User: What surface of the target does this binder cover? The target is a DUF721 domain-containing protein from Comamonadaceae, and the binder is a 90-residue minibinder.

Target sequence: MTRRQPSVTLLQASQNNVSLAKLMALNRASKARLDAIFPLIPDMLRPNVIAGPLDDGVWCLLLSNTTTAAKLRQLVPAFEAHLRVKGLDVRSIRLKISGSSRPGR

Starting binder: SLAALLPLIIELRDVKKFAEYAIMIKADEKAAAEAEEEEEEEEEEEEEEEEEIEEIEEEIEELIRLNRQAQEIFLKAVREYIRLARAANQ

Predicted structure:
Amino acid sequence: MTRRQPSVTLLQASQNNVSLAKLMALNRASKARLDAIFPLIPDMLRPNVIAGPLDDGVWCLLLSNTTTAAKLRQLVPAFEAHLRVKGLDVRSIRLKISGSSRPGR
Amino acid sequence: SLAALLPLIIELRDVKKFAEYAIMIKADEKAAAEAEEEEEEEEEEEEEEEEEIEEIEEEIEELIRLNRQAQEIFLKAVREYIRLARAANQ
């Protein structure tokens, strides 16, 4: 009887934990939503935006500074409309200042 | 196989950061709830805020547990990737 490959066992471990698998799915869903609205974000602001938690339809965007938050707040209705058209709708978008959005390397 | 491990490693790294951000946001929610509790004059409203705080604490604890679990699997996957990569180069 052959034993399973170690890489298959590790994949199964990550997927067999229902709570961990759910967290991984939420991370994928958050990133998919950021990818969808990315073309709507002005180029200069893109490095300041990170996909954050998605919980009960509330999608959080992590922003590096208040200037970015002020500018993106005006675009939130457009983001919500775009996500709805793409089938990635959210109940609301919450803007949160995290102080760090991307490494500067 | 190397082809299966690399996507898993990348995703687990990202999930760990996702969990850390979720913990940060939940901690902010807890602090806000605690501030509202201190300003309340009615005992009934204070009790509801205390229950909310406890639920947030439970969520934070679960996220910490999941982040630790993701780290364990991440490290195992990285070690296996290195082992396979060294074997393929010899």
């Amino acid at each position: 009887m052959t034993r399973r490959q170690p890489s298959v066992t590790l994949l199964q471990a990550s997927q067999n934990n229902v709570s961990l698998a759910k967290l991984m799915a939420l991370n994928r869903a958050s990133k998919a939503r950021l990818d969808a609205i990315f073309p709507l974000i002005p180029d200069m602001l893109r490095p300041n935006v990170i996909a954050g938690p998605l919980d009960d339809g509330v999608w959080c965007l992590l922003l590096s500074n208040t200037t970015t938050a002020a500018k993106l707040r005006q675009l939130v209705p457009a983001f919500e409309a775009h996500l709805r058209v793409k089938g990635l709708d959210v109940r609301s978008i919450r803007l949160k200042i995290s102080g760090s959005s991307r490494p500067g390397r | 196989s190397l082809a299966a491990l690399l996507p898993l490693i990348i995703e687990l790294r990202d999930v760990k950061k996702f969990a850390e951000y979720a913990i940060m946001i939940k901690a902010d929610e807890k602090a806000a709830a605690e501030a509202e509790e201190e300003e309340e004059e009615e005992e009934e409203e204070e009790e509801e805020e205390e229950e909310e705080i406890e639920e947030i604490e439970e969520e934070i604890e679960e996220l910490i547990r999941l982040n630790r679990q993701a780290q364990e699997i991440f490290l195992k996957a990285v070690r296996e990737y290195i082992r396979l990569a060294r074997a393929a180069n010899q």

Advisor: It covers a leucine-rich helical stretch near the target's N-terminus and a neighbouring group of strands. The binder's first helix runs across both, while its second lies against the helical stretch. All structures here, and all verdicts on whether binding grows, weakens or holds, are computed rather than measured.

User: How does the binder fare with F18->V, L66->D and I73->R?

Advisor: Predicted affinity decreases sharply, and no reliable complex emerges. In the starting design, binder F18 lies among target L23, L26, N27, G52 and P53, binder L66 meets target S19, L20 and L23, and binder I73 touches target S14. Shrinking the ring and putting charges at nonpolar contacts could each hurt.

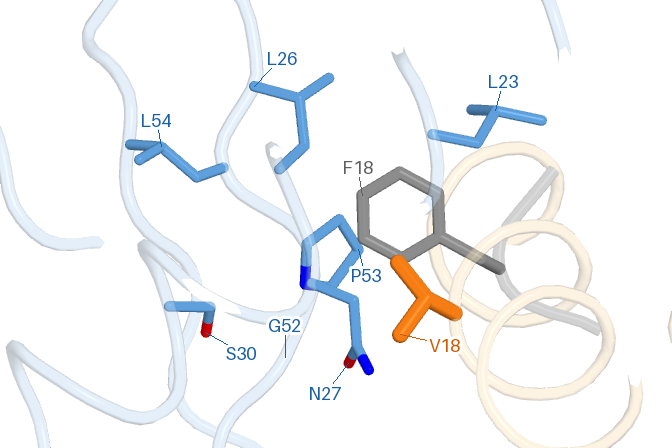
Binder F18->V is shown near target L23, L26 and P53, with the old side chain gray, the new one orange and target residues blue. Here and below, any dashes link polar atoms that lie close in one sampled model; a bond that most other predictions lack is treated as absent in the text.

User: What about L8->F, D14->T and I73->A?

Advisor: This candidate is predicted to be very damaging. Originally, binder L8 rests on target L10 and L11, binder D14 on target K31, and binder I73 on target S14. The new complex is uncertain, so crowding by phenylalanine and a gap left by alanine are only possibilities.

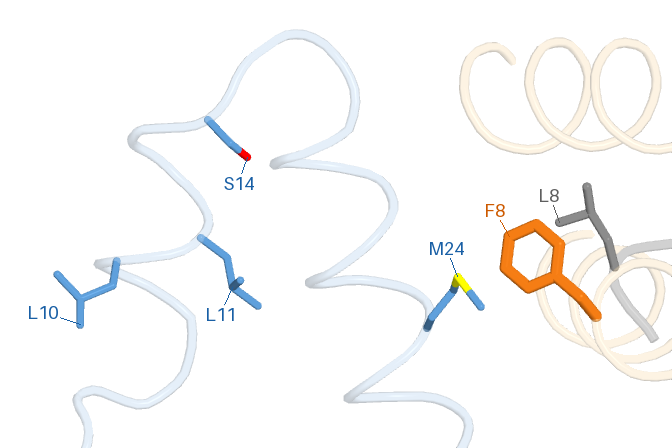
Binder L8->F is shown with target L10, L11, S14 and M24.

User: And Q69->Y, I73->A and E80->L?

Advisor: There is a large decrease in predicted affinity, with no dependable placement of the binder. Binder Q69 starts with a hydrogen bond to target N17, which a bulky tyrosine may not reproduce. The contacts of binder I73 with target S14 and binder E80 with target P6 are also at stake.

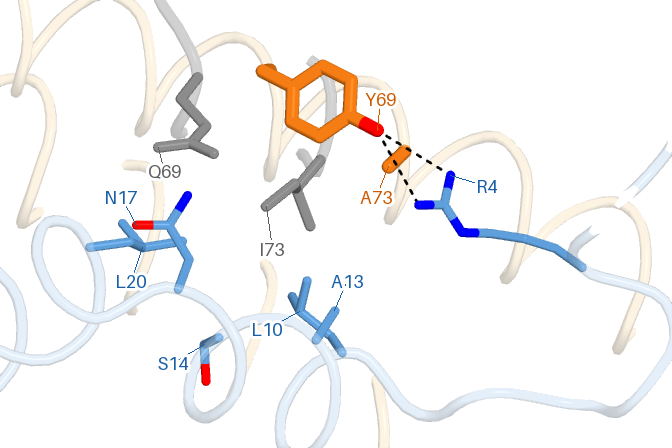
Binder Q69->Y and I73->A appear beside target L10, S14, N17 and L20.

User: What happens with F18->Y, L66->I and A77->Q?

Advisor: Predicted affinity decreases, so the starting design remains the running best. Binder Y18 keeps most of the ring's contacts and hydrogen-bonds to the backbone of target L54, but loses target G52. Binder I66 keeps leucine's partners, and Q77 gives up a faint contact with target L10. Elsewhere, binder L63 gains target L23, while binder L8 and L12 lose their packing. A new hydrogen bond does not guarantee a net gain.

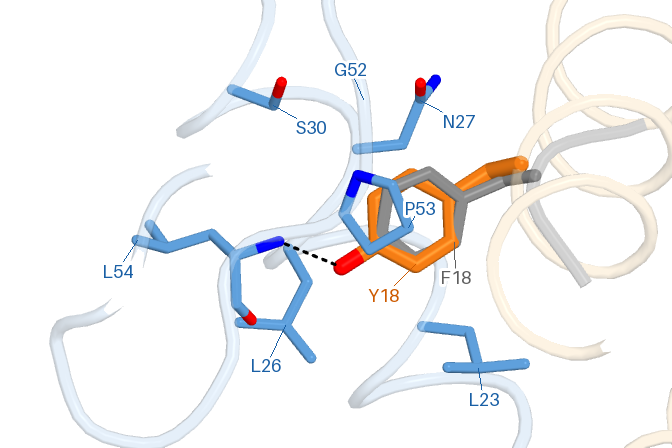
Binder F18->Y is shown with target L23, G52, P53 and L54.

User: How about A35->D with E62->I?

Advisor: The pair is predicted to be advantageous and becomes part of the running best. Neither new residue touches the target steadily, and the old binder E62 only grazes target S19. Binder E11 gains packing against target R28, while binder L8 loses target L10 and L11. These contacts do not readily explain the improvement.

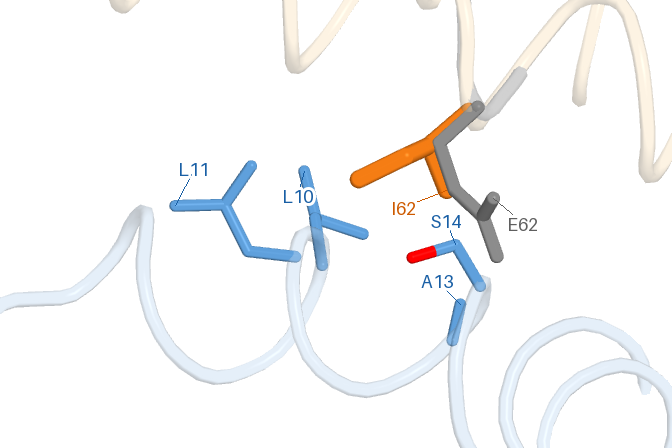
Binder E62->I is shown with target L10, L11, A13 and S14, the old binder overlaid on the new pose.

User: What do V15->H and F18->N do on that background?

Advisor: They are predicted to be severely damaging, leaving the binding mode unresolved. Binder V15 sits against target L23, M24 and N27, and binder F18 shares two of those partners. Two polar replacements probably suit this largely greasy patch poorly.

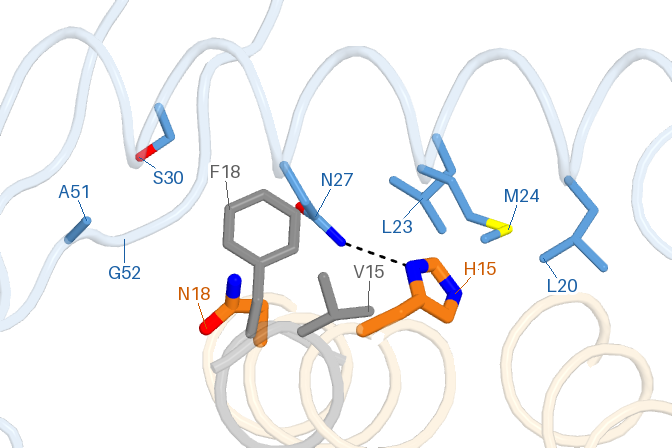
Binder V15->H and F18->N appear with target L23, M24, N27 and G52.

User: And F18->V, E55->S and E58->F?

Advisor: Predicted affinity decreases greatly, and the binder has no trustworthy placement. In the running best, binder E55 makes no lasting contact and E58 only brushes target L11. The likelier cause is valine at binder position 18, which seems too short to span target L23 and P53 as the ring does.

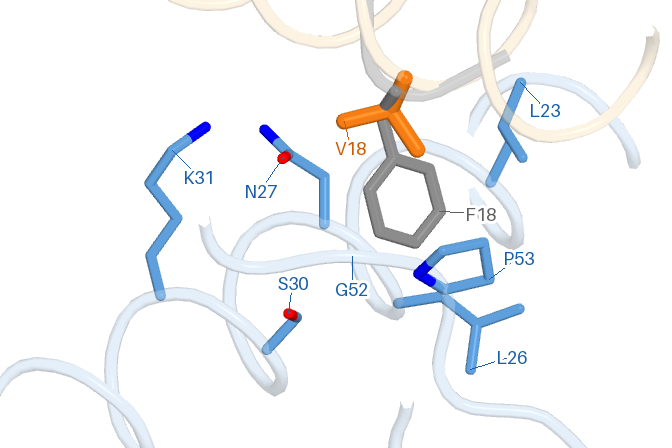
Binder F18->V is overlaid on the earlier design's pose, near target L23, L26 and P53.

User: What comes of K17->P, I62->D and L66->T?

Advisor: The combination is predicted to be highly damaging, with no credible complex. Of the three original residues, only binder L66 steadily touches the target, at S19, L20 and L23. However, proline lacks the backbone hydrogen a helix needs, so it may distort the binder right beside F18.

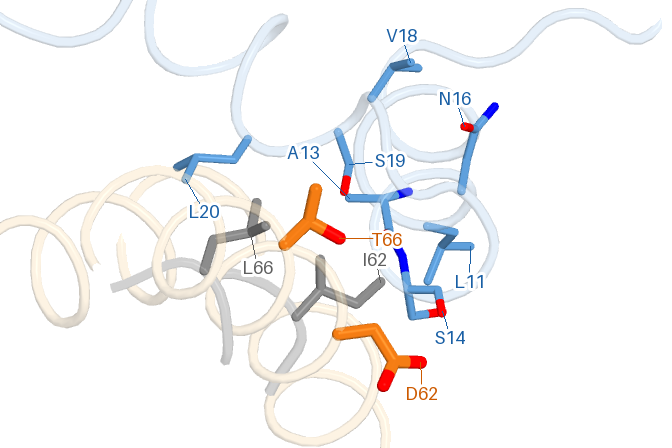
Binder L66->T and I62->D are overlaid on the earlier design's pose, with target L11, S19 and L20.

User: How do D14->S, Y21->R and I25->V compare?

Advisor: Predicted affinity increases, and all three join the running best. Binder S14 hydrogen-bonds to target N27 and K31, which aspartate only skims. Binder R21 retains target I50 and L62 but loses P53 and sits near the like charge of target K31. Binder V25 keeps target P53 and trades C60 for K96, while binder E11 loses its packing against target R28. The new hydrogen bonds may help, but no substitution is isolated.

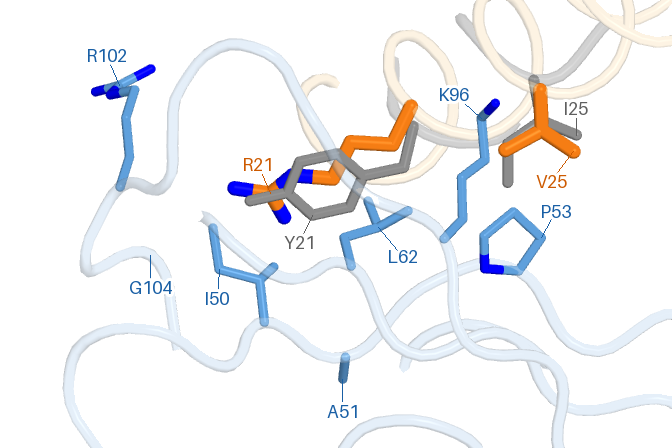
Binder Y21->R and I25->V are shown with target I50, P53, L62 and K96.

User: What about V15->F and E58->Q?

Advisor: A steep decrease in predicted affinity follows. Binder F15 keeps target L23 and M24 and reaches L20 in place of N27, but the binder shifts, and its F18 loses target S30 and G52. Binder position 58 makes no steady contact either way. The larger ring at 15 plausibly pushes its neighbour out of place.

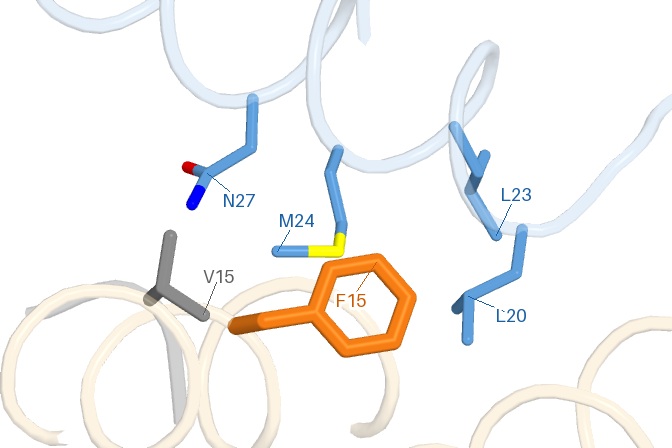
Binder V15->F appears among target L20, L23, M24 and N27.

User: And S14->Y, F18->V and E58->Y?

Advisor: These are predicted to be very damaging, and no clear binding mode remains. They remove the serine that bonds to target N27 and K31, along with the ring that joins the target's helix and strand. Tyrosines added elsewhere apparently cannot make up for binder F18.

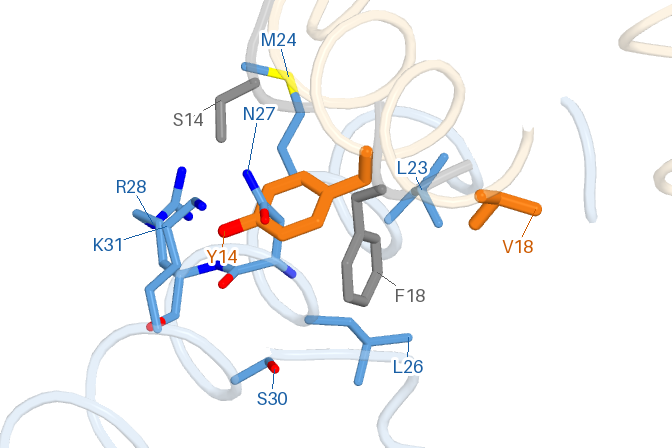
Binder F18->V and S14->Y are overlaid on the earlier design's pose, beside target L23, N27 and K31.

User: What is the outcome for F18->R with E54->D?

Advisor: Predicted affinity decreases drastically, with the complex left uncertain. Binder E54 has no stable target partner, which points toward position 18. Arginine is large, but its charge and flexibility probably make it a poor stand-in for a flat ring against target L23, L26 and P53.

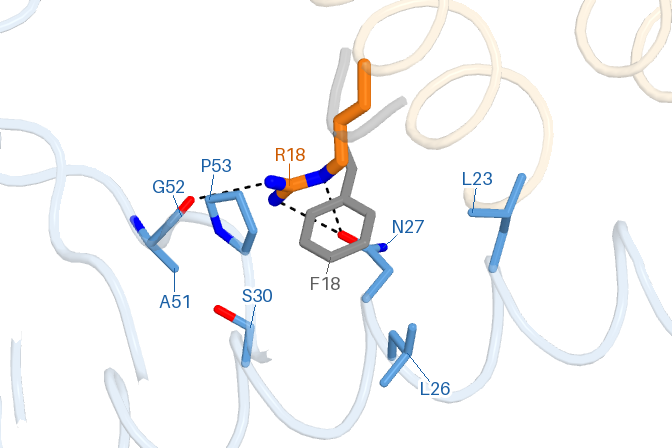
Binder F18->R is shown with target L23, L26, G52 and P53.

User: How about S14->A and E58->D?

Advisor: Both are predicted to be tolerated, with little change, and the running best stays as it is. Binder A14 loses the hydrogen bonds to target N27 and K31 and only grazes N27, while binder position 58 still lacks a steady partner. Those bonds therefore seem dispensable and may not explain the earlier gain.

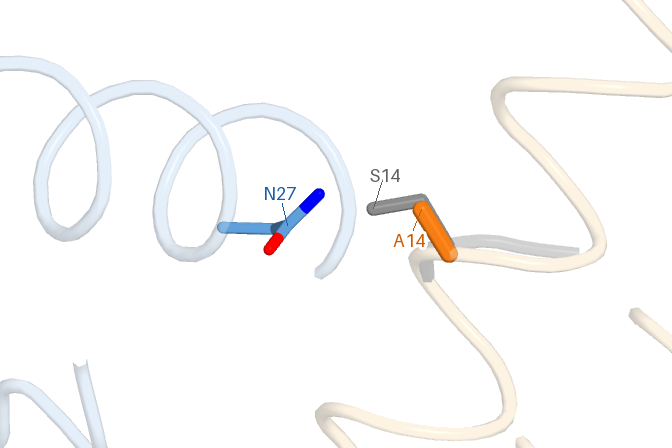
Binder S14->A is shown beside target N27, the old binder overlaid on the new pose.

User: What do F18->G, E54->Q and L63->P give?

Advisor: They give a large decrease in predicted affinity and no reliable structure for the complex. Glycine removes the whole side chain lying between target L23 and P53. Binder L63 touches target L23 only lightly, but proline there could also bend the second helix.

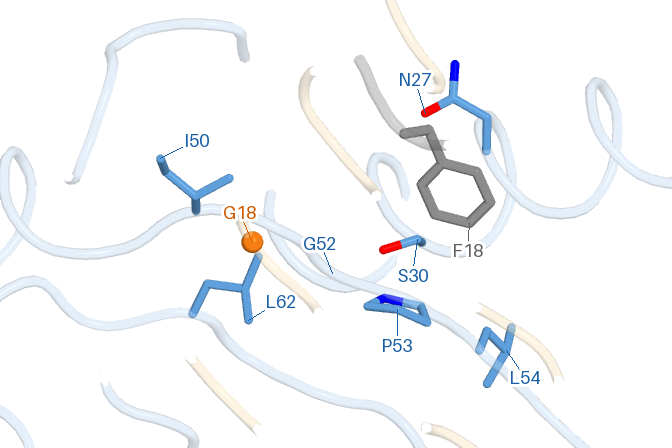
Binder F18->G is overlaid on the earlier design's pose, near target N27, S30, G52 and P53.

User: And K16->M, L66->T and Q69->D?

Advisor: This candidate is predicted to be advantageous and becomes the running best. Binder D69 hydrogen-bonds to target N17, whereas Q69 by now only brushes target L20. Binder T66 keeps target S19, L20 and L23, and binder M16, like the lysine, has no steady contact. Binder S1 and L5 regain target S7, binder L63 settles against target L23, and binder V15 loses target N27. The credit cannot be divided, but threonine's presence here suggests that K17->P or I62->D drove the earlier loss involving L66->T.

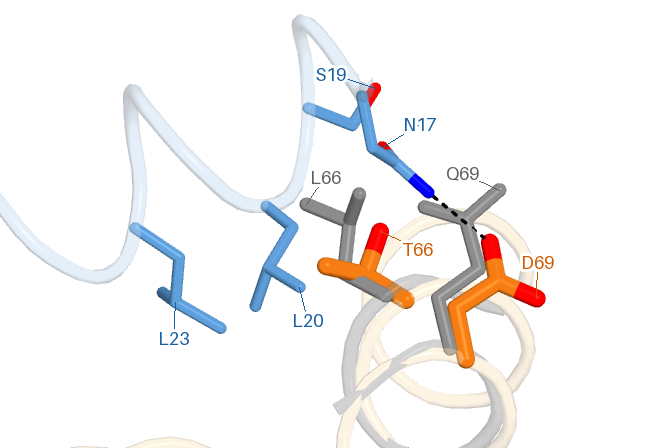
Binder L66->T and Q69->D appear with target N17, S19, L20 and L23, the old binder overlaid on the new pose.

User: What about A4->I, V15->T and E29->D?

Advisor: Predicted affinity is essentially unchanged, so none is carried forward. Binder I4 reaches target S7 and L11, where alanine hardly meets L11, and binder D29 preserves the salt bridge to target R94. Binder T15 keeps target L23 and M24 and adds a hydrogen bond to N27. Threonine is close to valine in shape, which may be why it fits where histidine and phenylalanine seem not to.

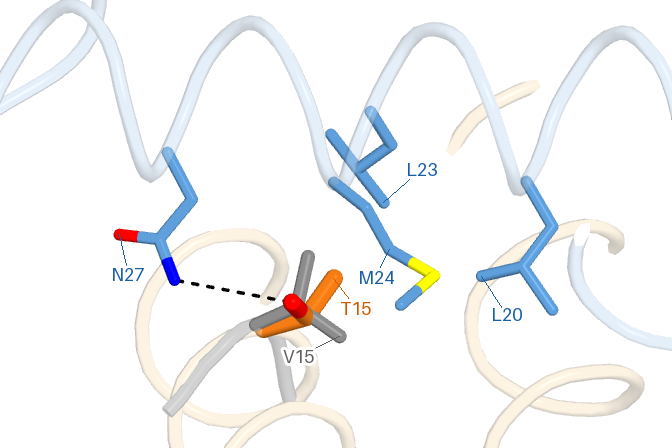
Binder V15->T is shown among target L20, L23, M24 and N27.

User: How does A4->I fare with E11->D and E44->L?

Advisor: That set is predicted to be strongly damaging, for reasons the contacts leave unclear. Binder D11 retains target M24 and the salt bridge to R28, binder I4 only skims target L11, and binder position 44 has no steady partner. Binder R21 even loses its closeness to the like charge of target K31. Since A4->I is tolerated in the previous candidate, the other two substitutions are more suspect.

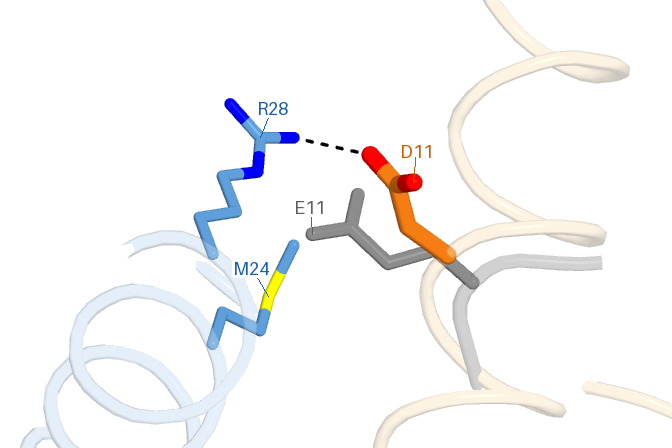
Binder E11->D appears beside target M24 and R28.

User: And S1->Q, V25->D and I73->L?

Advisor: They are predicted to be tolerated, without displacing the running best. Binder Q1 hydrogen-bonds to target Q5 instead of S7, and binder L73 keeps target L10, A13 and S14. Binder D25 stays against target P53 and forms salt bridges with R94 and K96. Meanwhile, binder M24 loses target L62 and S98, and binder D28 loses packing against target K96, which may cancel any benefit.

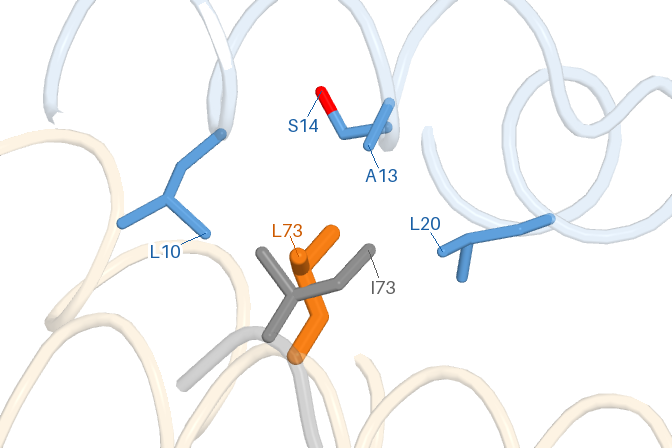
Binder I73->L is shown with target L10, A13, S14 and L20.

User: Which design is best overall?

Advisor: It is the one carrying D14->S, K16->M, Y21->R, I25->V, A35->D, E62->I, L66->T and Q69->D. Its predicted affinity is far above that of the start, and its interface is modelled with confidence.

Final binder: SLAALLPLIIELRSVMKFAERAIMVKADEKAAAEDEEEEEEEEEEEEEEEEEIEEIEEEIEILIRTNRDAQEIFLKAVREYIRLARAANQ

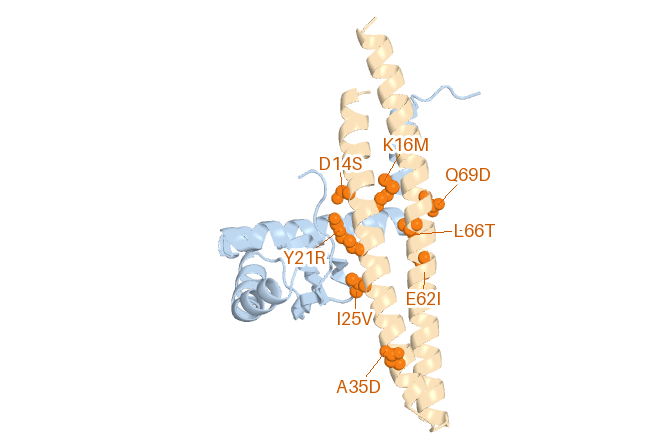
The whole final complex is shown with the target pale blue, the binder pale orange and side chains that differ from the start as orange spheres.

User: So what does this target want from a binder?

Advisor: The predictions favor phenylalanine at binder position 18, bridging target L23 and L26 on the helix and G52 and P53 on the strand. Every candidate replacing it fares worse, though always alongside other substitutions, and the one with tyrosine suffers least. Beside it, binder position 15 suits a small branched residue, valine or threonine.

On the second helix, they favor threonine or leucine at 66 against target L20 and L23, a partner for target N17 such as aspartate at 69, and isoleucine or leucine at 73. Around this core, the best design pairs binder E11, K26, D28 and E29 with target R28, D55, K96 and R94, respectively. Binder position 14 accepts serine or alanine, 21 offers a long side chain to target I50 and L62, and 25 accepts valine or aspartate.

The predictions argue against small or charged residues at binder position 18, rings at 15 and prolines within either helix. They also caution against trading away packing for extra hydrogen bonds or salt bridges.